The target is small ribosomal subunit protein uS4 from Exiguobacterium sp.

Target sequence: MARYTGPAWKLSRRLGISLSETGKELAKRPYAPGQHGNGRKKISEYDLQLQAKQALRHMYGVNEKQFRRIFNDAGKMPGIHGENFMFLLESRLDNLVYRFGLARTRRGARQLVNHGHITVDGSRVDIASYRVKPGQVIAVREKSKNVKAIAEALEVAPATKDFVSFDAEKLEGTFVRLPERAELNDQIKEQLIVEYYSR

Starting minibinder: DLEQEFLDYFSYLVELFELLKEDPDDPYLIEFGNAHFAYVRVVMKEDPEDPPEDPFQTPEAIEKRRAFVAAMARWLASQQ

The two are predicted to dock like this:
Amino acid sequence: MARYTGPAWKLSRRLGISLSETGKELAKRPYAPGQHGNGRKKISEYDLQLQAKQALRHMYGVNEKQFRRIFNDAGKMPGIHGENFMFLLESRLDNLVYRFGLARTRRGARQLVNHGHITVDGSRVDIASYRVKPGQVIAVREKSKNVKAIAEALEVAPATKDFVSFDAEKLEGTFVRLPERAELNDQIKEQLIVEYYSR
Amino acid sequence: DLEQEFLDYFSYLVELFELLKEDPDDPYLIEFGNAHFAYVRVVMKEDPEDPPEDPFQTPEAIEKRRAFVAAMARWLASQQ
């Protein structure tokens, strides 16, 4: 009898809950699935596609209107729609500020942009959704280089991805090129979002 | 790490989808999937007016997570 060891166990372990002990205690209780009504609903492909869309959108912190606009723009590009969608999500100014390590979260990176701390090619840009082109240089304004939140983020920043470069002394980064899909997380199945919007 | 939490949820959605393809009428698996969706709805609310600093540690998120883990445990026990 094979024991299931898939990704669901990672979440339980990270939350500090022993599934084997919890399973033994729950198995002692009389409880049939669906007795409360909610457990009887079948799960459709639409439900899974919707949840995949929500997860990706919340990961990048983008509202539905902007998320759909990025999706439609990716459809106009030559190449694979789902891959181009991921590349345009990565090209957002707030995301690149996060990728450089200037903020701990994409929400923090958006706040840095919205508050006018960021320049693109020497000019202040305070629009988080600004689409950065390969070769453009993103920097912290001279007057903003002492912002404590930036210093704190840099202390714990991970190594940068290969499609960006970052100079921690200048607080300056370059969007070197569009990423390759293999450089982005394989756990993201963007085809589910393509199918969601095809309905 | 907030990004890793979203990546883990993405992996669970894909895994759930594959399991449901093999056994779409398993009542334990359906309950597990629906409890997972209820948890995700709480932590991934549309544009909240006062977003929490950690959406995974609100009282509502903790309650839904407990229900989700319980449903997962029942499904796993049913596979023995």

All structures and binding outcomes described here were predicted by computer, and none was measured.

The first step was E5Q/Y28L/N34V/D47Q, under which the predicted affinity fell sharply. In the starting binder, Asn34 had hydrogen-bonded to the backbone of target Asn38 and Lys41, and Tyr28 had rested on target Pro33, while Glu5 and Asp47 were peripheral. Valine cannot make those side-chain hydrogen bonds, but the variant could not be placed reliably, and no single mutation could be blamed.

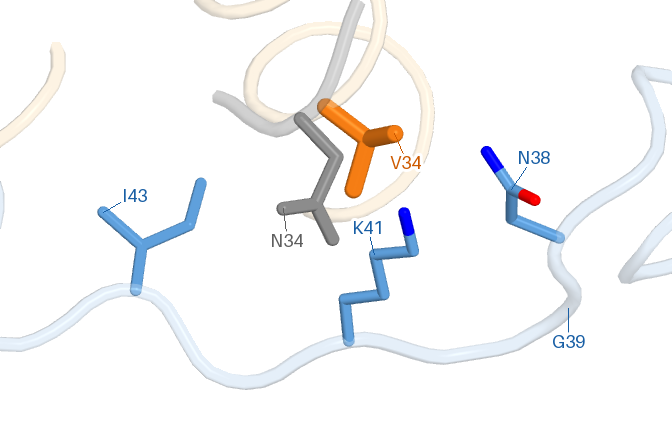
N34V near target Asn38, Lys41 and Ile43, with the old side chain in gray, the new one in orange and target residues in blue. The close-ups each come from a single predicted structure, whose polar contacts are dashed; only those that persist from model to model count as bonds in the text.

Once E15P was introduced into the starting design, it became a weaker binder in the model. Binder Glu15 had hydrogen-bonded to target Tyr4 and lain against target Pro7, whereas proline held no steady contact. Lacking an amide hydrogen, proline may also have disturbed the first helix.

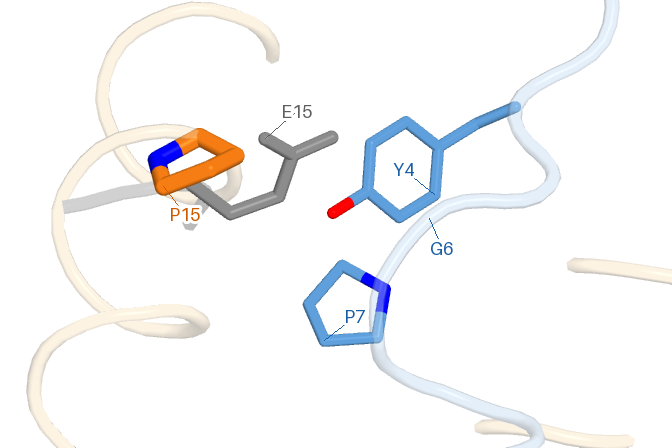
E15P beside target Tyr4, Gly6 and Pro7.

In the P52A mutant, predicted binding was essentially preserved. Either residue in this binder loop only grazed target Arg107, so little seemed to depend on the proline ring. The starting design was retained.

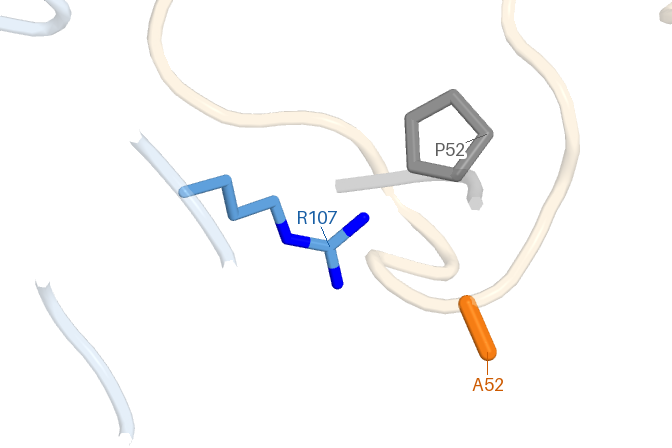
P52A near target Arg107, with the old binder superimposed on the new pose.

The F6Q/F10G/P27L/V69S variant was predicted to bind far worse than the start, and it had no convincing pose. Binder Phe6 had covered target His58 and Met59, and binder Phe10 had sat among target Ala52, Ala55, Leu56 and Ile188. Stripping two rings from this largely nonpolar surface was a plausible cause, although their effect could not be separated from that of replacing binder Pro27, at the rim, or Val69, against target Ile17.

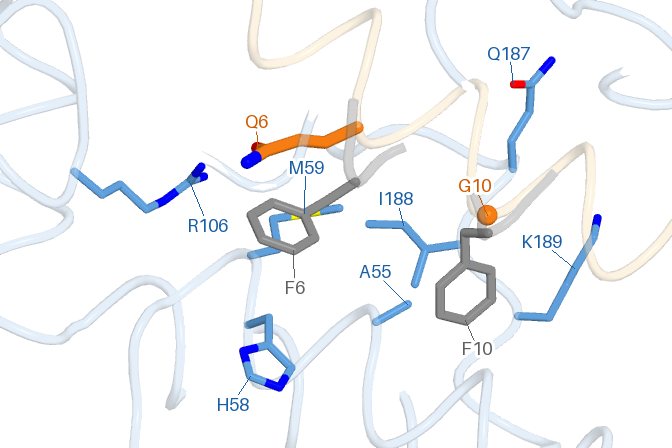
F10G and F6Q with target residues including Ala55, His58, Met59 and Ile188.

In the modelled complex, the P27M variant bound less favorably than the starting design. Binder Pro27, early in the second helix, had only skimmed target Pro33 and Gly39, and the mutant's placement was uncertain. The contacts did not explain the loss; perhaps proline helped set the local backbone shape.

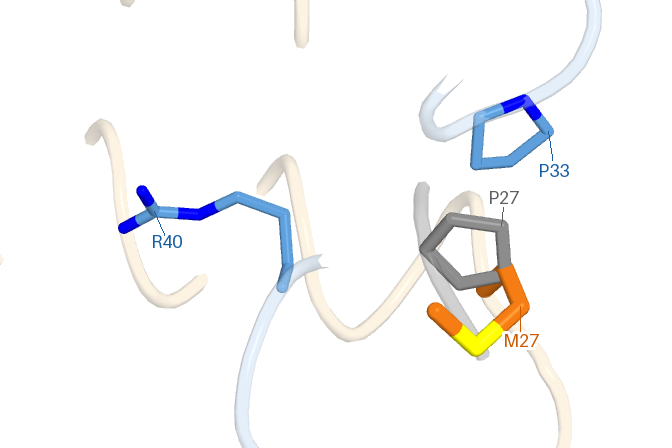
P27M near target Pro33 and Arg40.

Under S11V/E46G, the predicted affinity rose. Binder Val11 kept serine's contact with target Pro7 and also reached target Gln187. In the binder's loop, Gly46 gave up a hydrogen bond to target Gln54 and a salt bridge to target Arg57. Extra packing or a freer loop may have outweighed those losses, but neither mutation was tested alone. Both were carried forward.

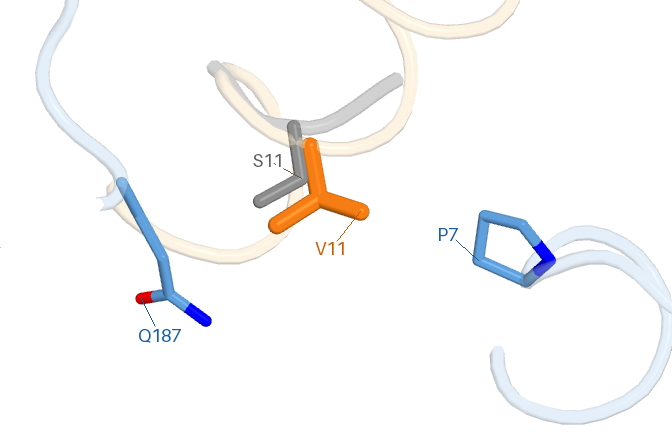
S11V with target Pro7 and Gln187.

Once L13A/A70T was added, the design became a tighter binder by prediction. Binder Leu13 had lain against target Leu48, Gln51 and Ala52, a patch that alanine hardly reached, while Thr70 in the third helix stayed at the fringe of target Leu26. These local contacts offered no explanation. Farther off, binder Glu3 traded its links to target Tyr98 and Arg99 for closer engagement of target Arg106. This became the best design so far.

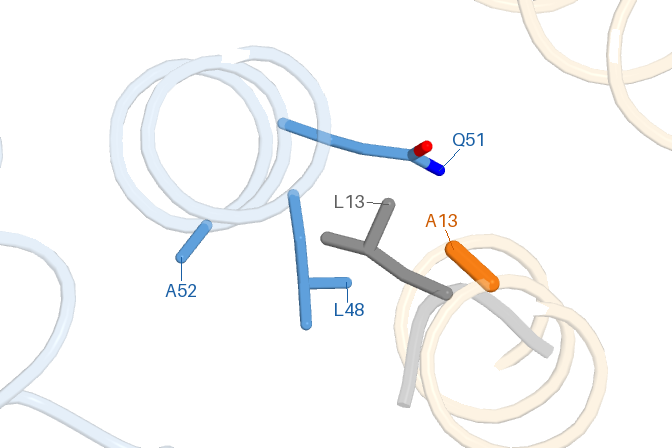
L13A facing target Leu48, Gln51 and Ala52.

The F17Y variant was computed to bind worse and was set aside. Binder Phe17, on the first helix, had touched target Ile43, Ser44, Glu45 and Leu48. Tyrosine lost the Ile43 contact and gained no hydrogen bond, suggesting that in this setting its hydroxyl displaced the ring without compensation.

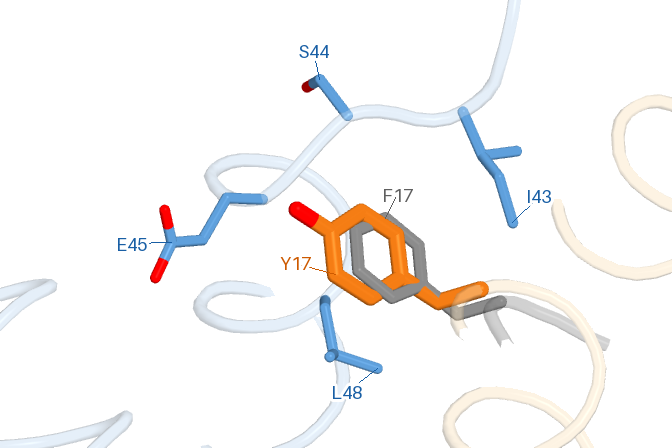
F17Y among target Ile43, Ser44, Glu45 and Leu48.

In the D47E mutant, predicted binding was enhanced. Binder Asp47 had scarcely reached target Asn63. Glutamate settled against that residue, formed a salt bridge with target Arg57 and hydrogen-bonded to the backbone of target Glu64. The charge was unchanged, so the extra methylene probably supplied the reach this loop position needed. The mutation was kept.

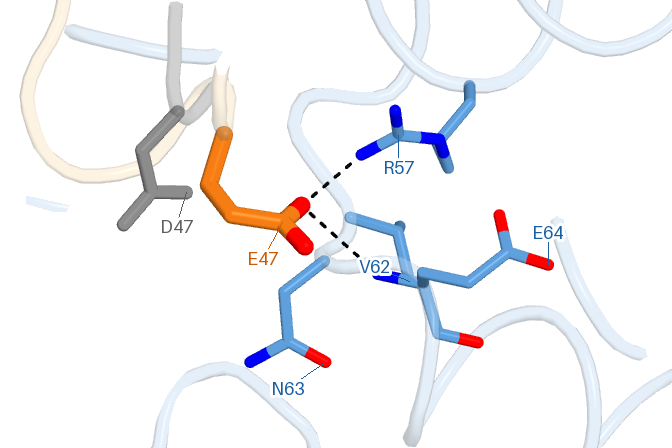
D47E with target Arg57, Asn63 and Glu64.

Modelled with the target, the Y12A variant bound far less favorably than the best design so far. Binder Tyr12 had extended from the first helix onto target Pro7 and Leu11, which alanine only brushed. Binder Glu3 also lost its hold on target Arg106, so removing the ring from this particular design may have shifted the whole helix.

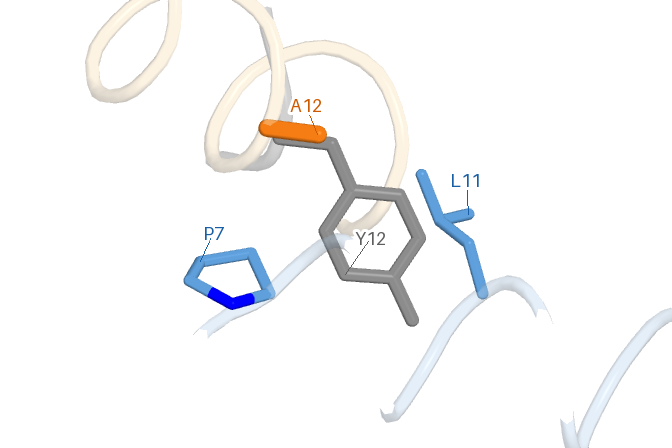
Y12A opposite target Pro7 and Leu11.

Under E3L/E5Y, the computed affinity dropped steeply. Binder Leu3 still touched target Met59 but lost glutamate's salt bridge and hydrogen bond to target Arg106. Binder Glu5 had by now paired with target Arg14, which tyrosine barely met. Removing two acids that faced arginines was the likely cost, though their shares were unknown.

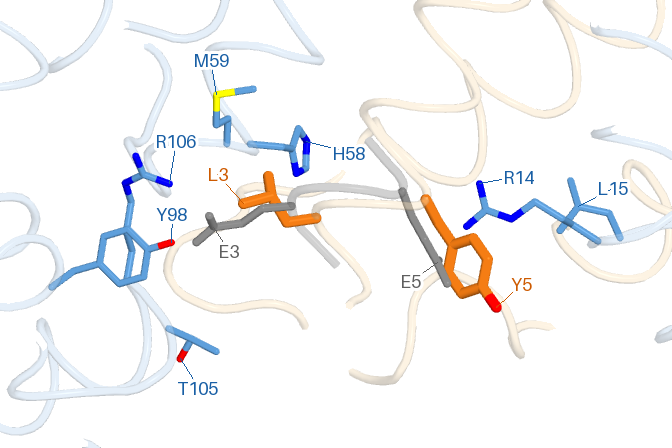
E3L and E5Y with target residues including Arg14, Met59 and Arg106.

Once Y12A/F17H was introduced, the design was predicted to be a much weaker binder. Binder Ala12 again fell short of target Pro7 and Leu11. Binder His17 hydrogen-bonded to target Glu45 and stayed on target Leu48, but left target Ile43 and Ser44. Since Y12A alone had already caused a large drop, the histidine's contribution was unclear.

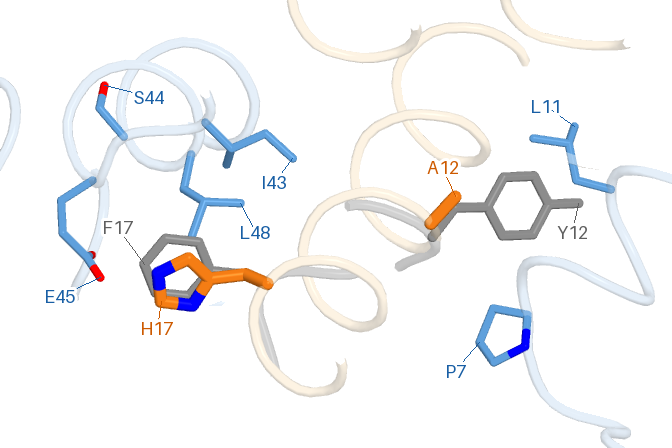
F17H and Y12A with target Pro7, Leu11, Ile43, Glu45 and Leu48.

In the F6Y/L7M/I30F/F37W mutant, modelled binding was greatly diminished. On the binder's first helix, Tyr6 stayed on target His58, while Met7 exchanged target Met59 for Ile188. On its second, Phe30 spread along target Arg40 to Lys42, and Trp37 left target Ile43 and Leu48 for Lys41 and Leu50. The added bulk may have fitted poorly, but no mutation was isolated, and none was kept.

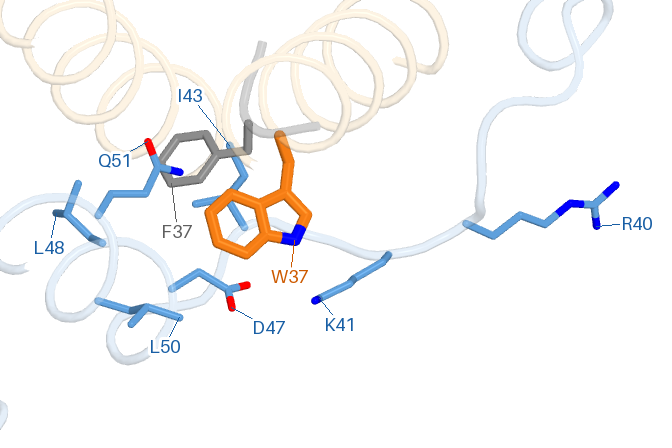
F37W with target residues including Lys41, Ile43, Asp47, Leu48 and Leu50.

The Y9Q/Y12A/A13L/F37L variant was predicted to bind better, and it became the best design so far. The restored binder Leu13 contacted target Ile43, Leu48 and Gln51, the very residues that position 37 released as it shrank to leucine and kept only target Asp47. Binder Gln9 lost tyrosine's contact with target Leu11, Ala12 now met target Leu15, and Val11 reached target Arg14. The first helix seemed to have reseated, which could explain why Y12A was tolerated in this company after costing so much alone.

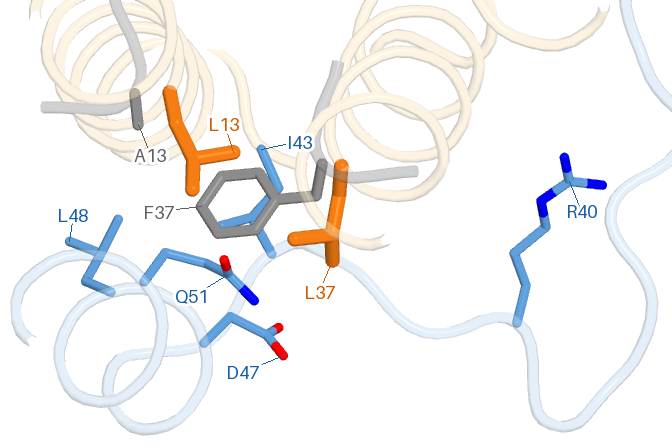
F37L and A13L around target Ile43, Asp47, Leu48 and Gln51.

In the modelled complex, F17Y on this new background bound about as favorably as the best design so far. This time binder Tyr17 kept the contact with target Ile43 and hydrogen-bonded to target Glu45, which may be why the earlier penalty disappeared. With no clear gain, phenylalanine stayed.

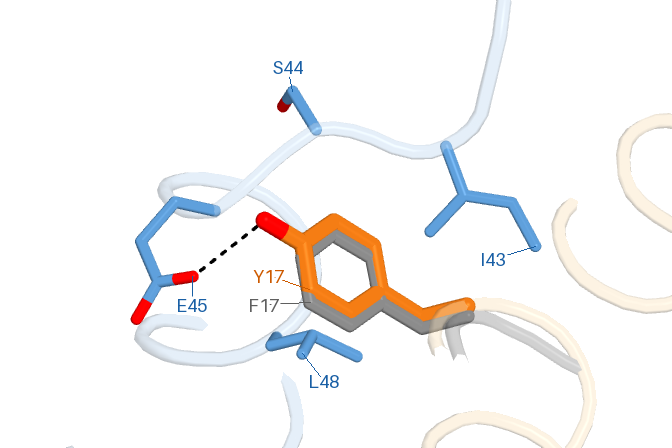
F17Y beside target Ile43, Ser44, Glu45 and Leu48.

The best design overall therefore carried Y9Q/S11V/Y12A/F37L/E46G/D47E/A70T, with position 13 back at leucine. It was predicted to bind far better than the start, through a confidently modelled interface.

Final sequence: DLEQEFLDQFVALVELFELLKEDPDDPYLIEFGNAHLAYVRVVMKGEPEDPPEDPFQTPEAIEKRRAFVTAMARWLASQQ

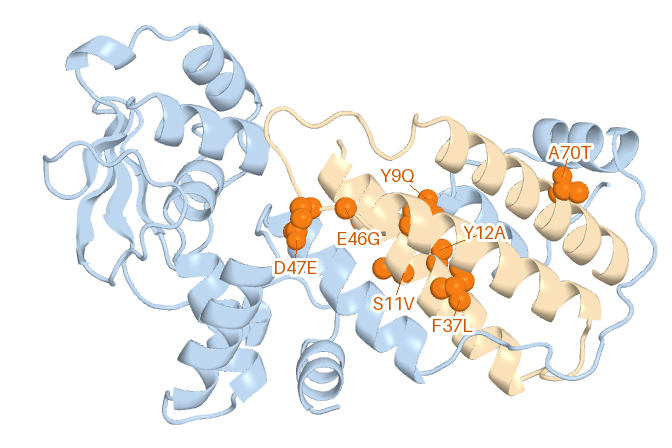
The final complex, with the target in pale blue, the binder in pale orange and side chains that differ from the start as orange spheres.

Taken together, the predictions favored a nonpolar face on the binder's first helix: Phe6 and Leu7 at target His58 and Met59, Phe10 at target Ala52, Ala55 and Ile188, and Leu13 and Phe17 at target Ile43 and Leu48. Around it they favored acids within reach of the target's basic residues, with binder Glu3 at Arg106, Asp8 and Glu15 at Arg14, and Glu47 at Arg57. Glutamate over aspartate at binder position 47 was the only gain traced to a single mutation. The preferred design also kept binder Asn34 bonded to the backbone of target Lys41, and laid nonpolar side chains of its third helix on target Leu11, Leu15 and Ile17.

In the binder, the predictions disfavored proline at 15 and methionine at 27, along with combinations that removed the rings at 6 and 10, the acids at 3 and 5 or the amide at 34, or that enlarged 30 and 37. Alanine at 12 and tyrosine at 17 were tolerated only alongside the changes at 9, 13 and 37, so these positions are best judged together.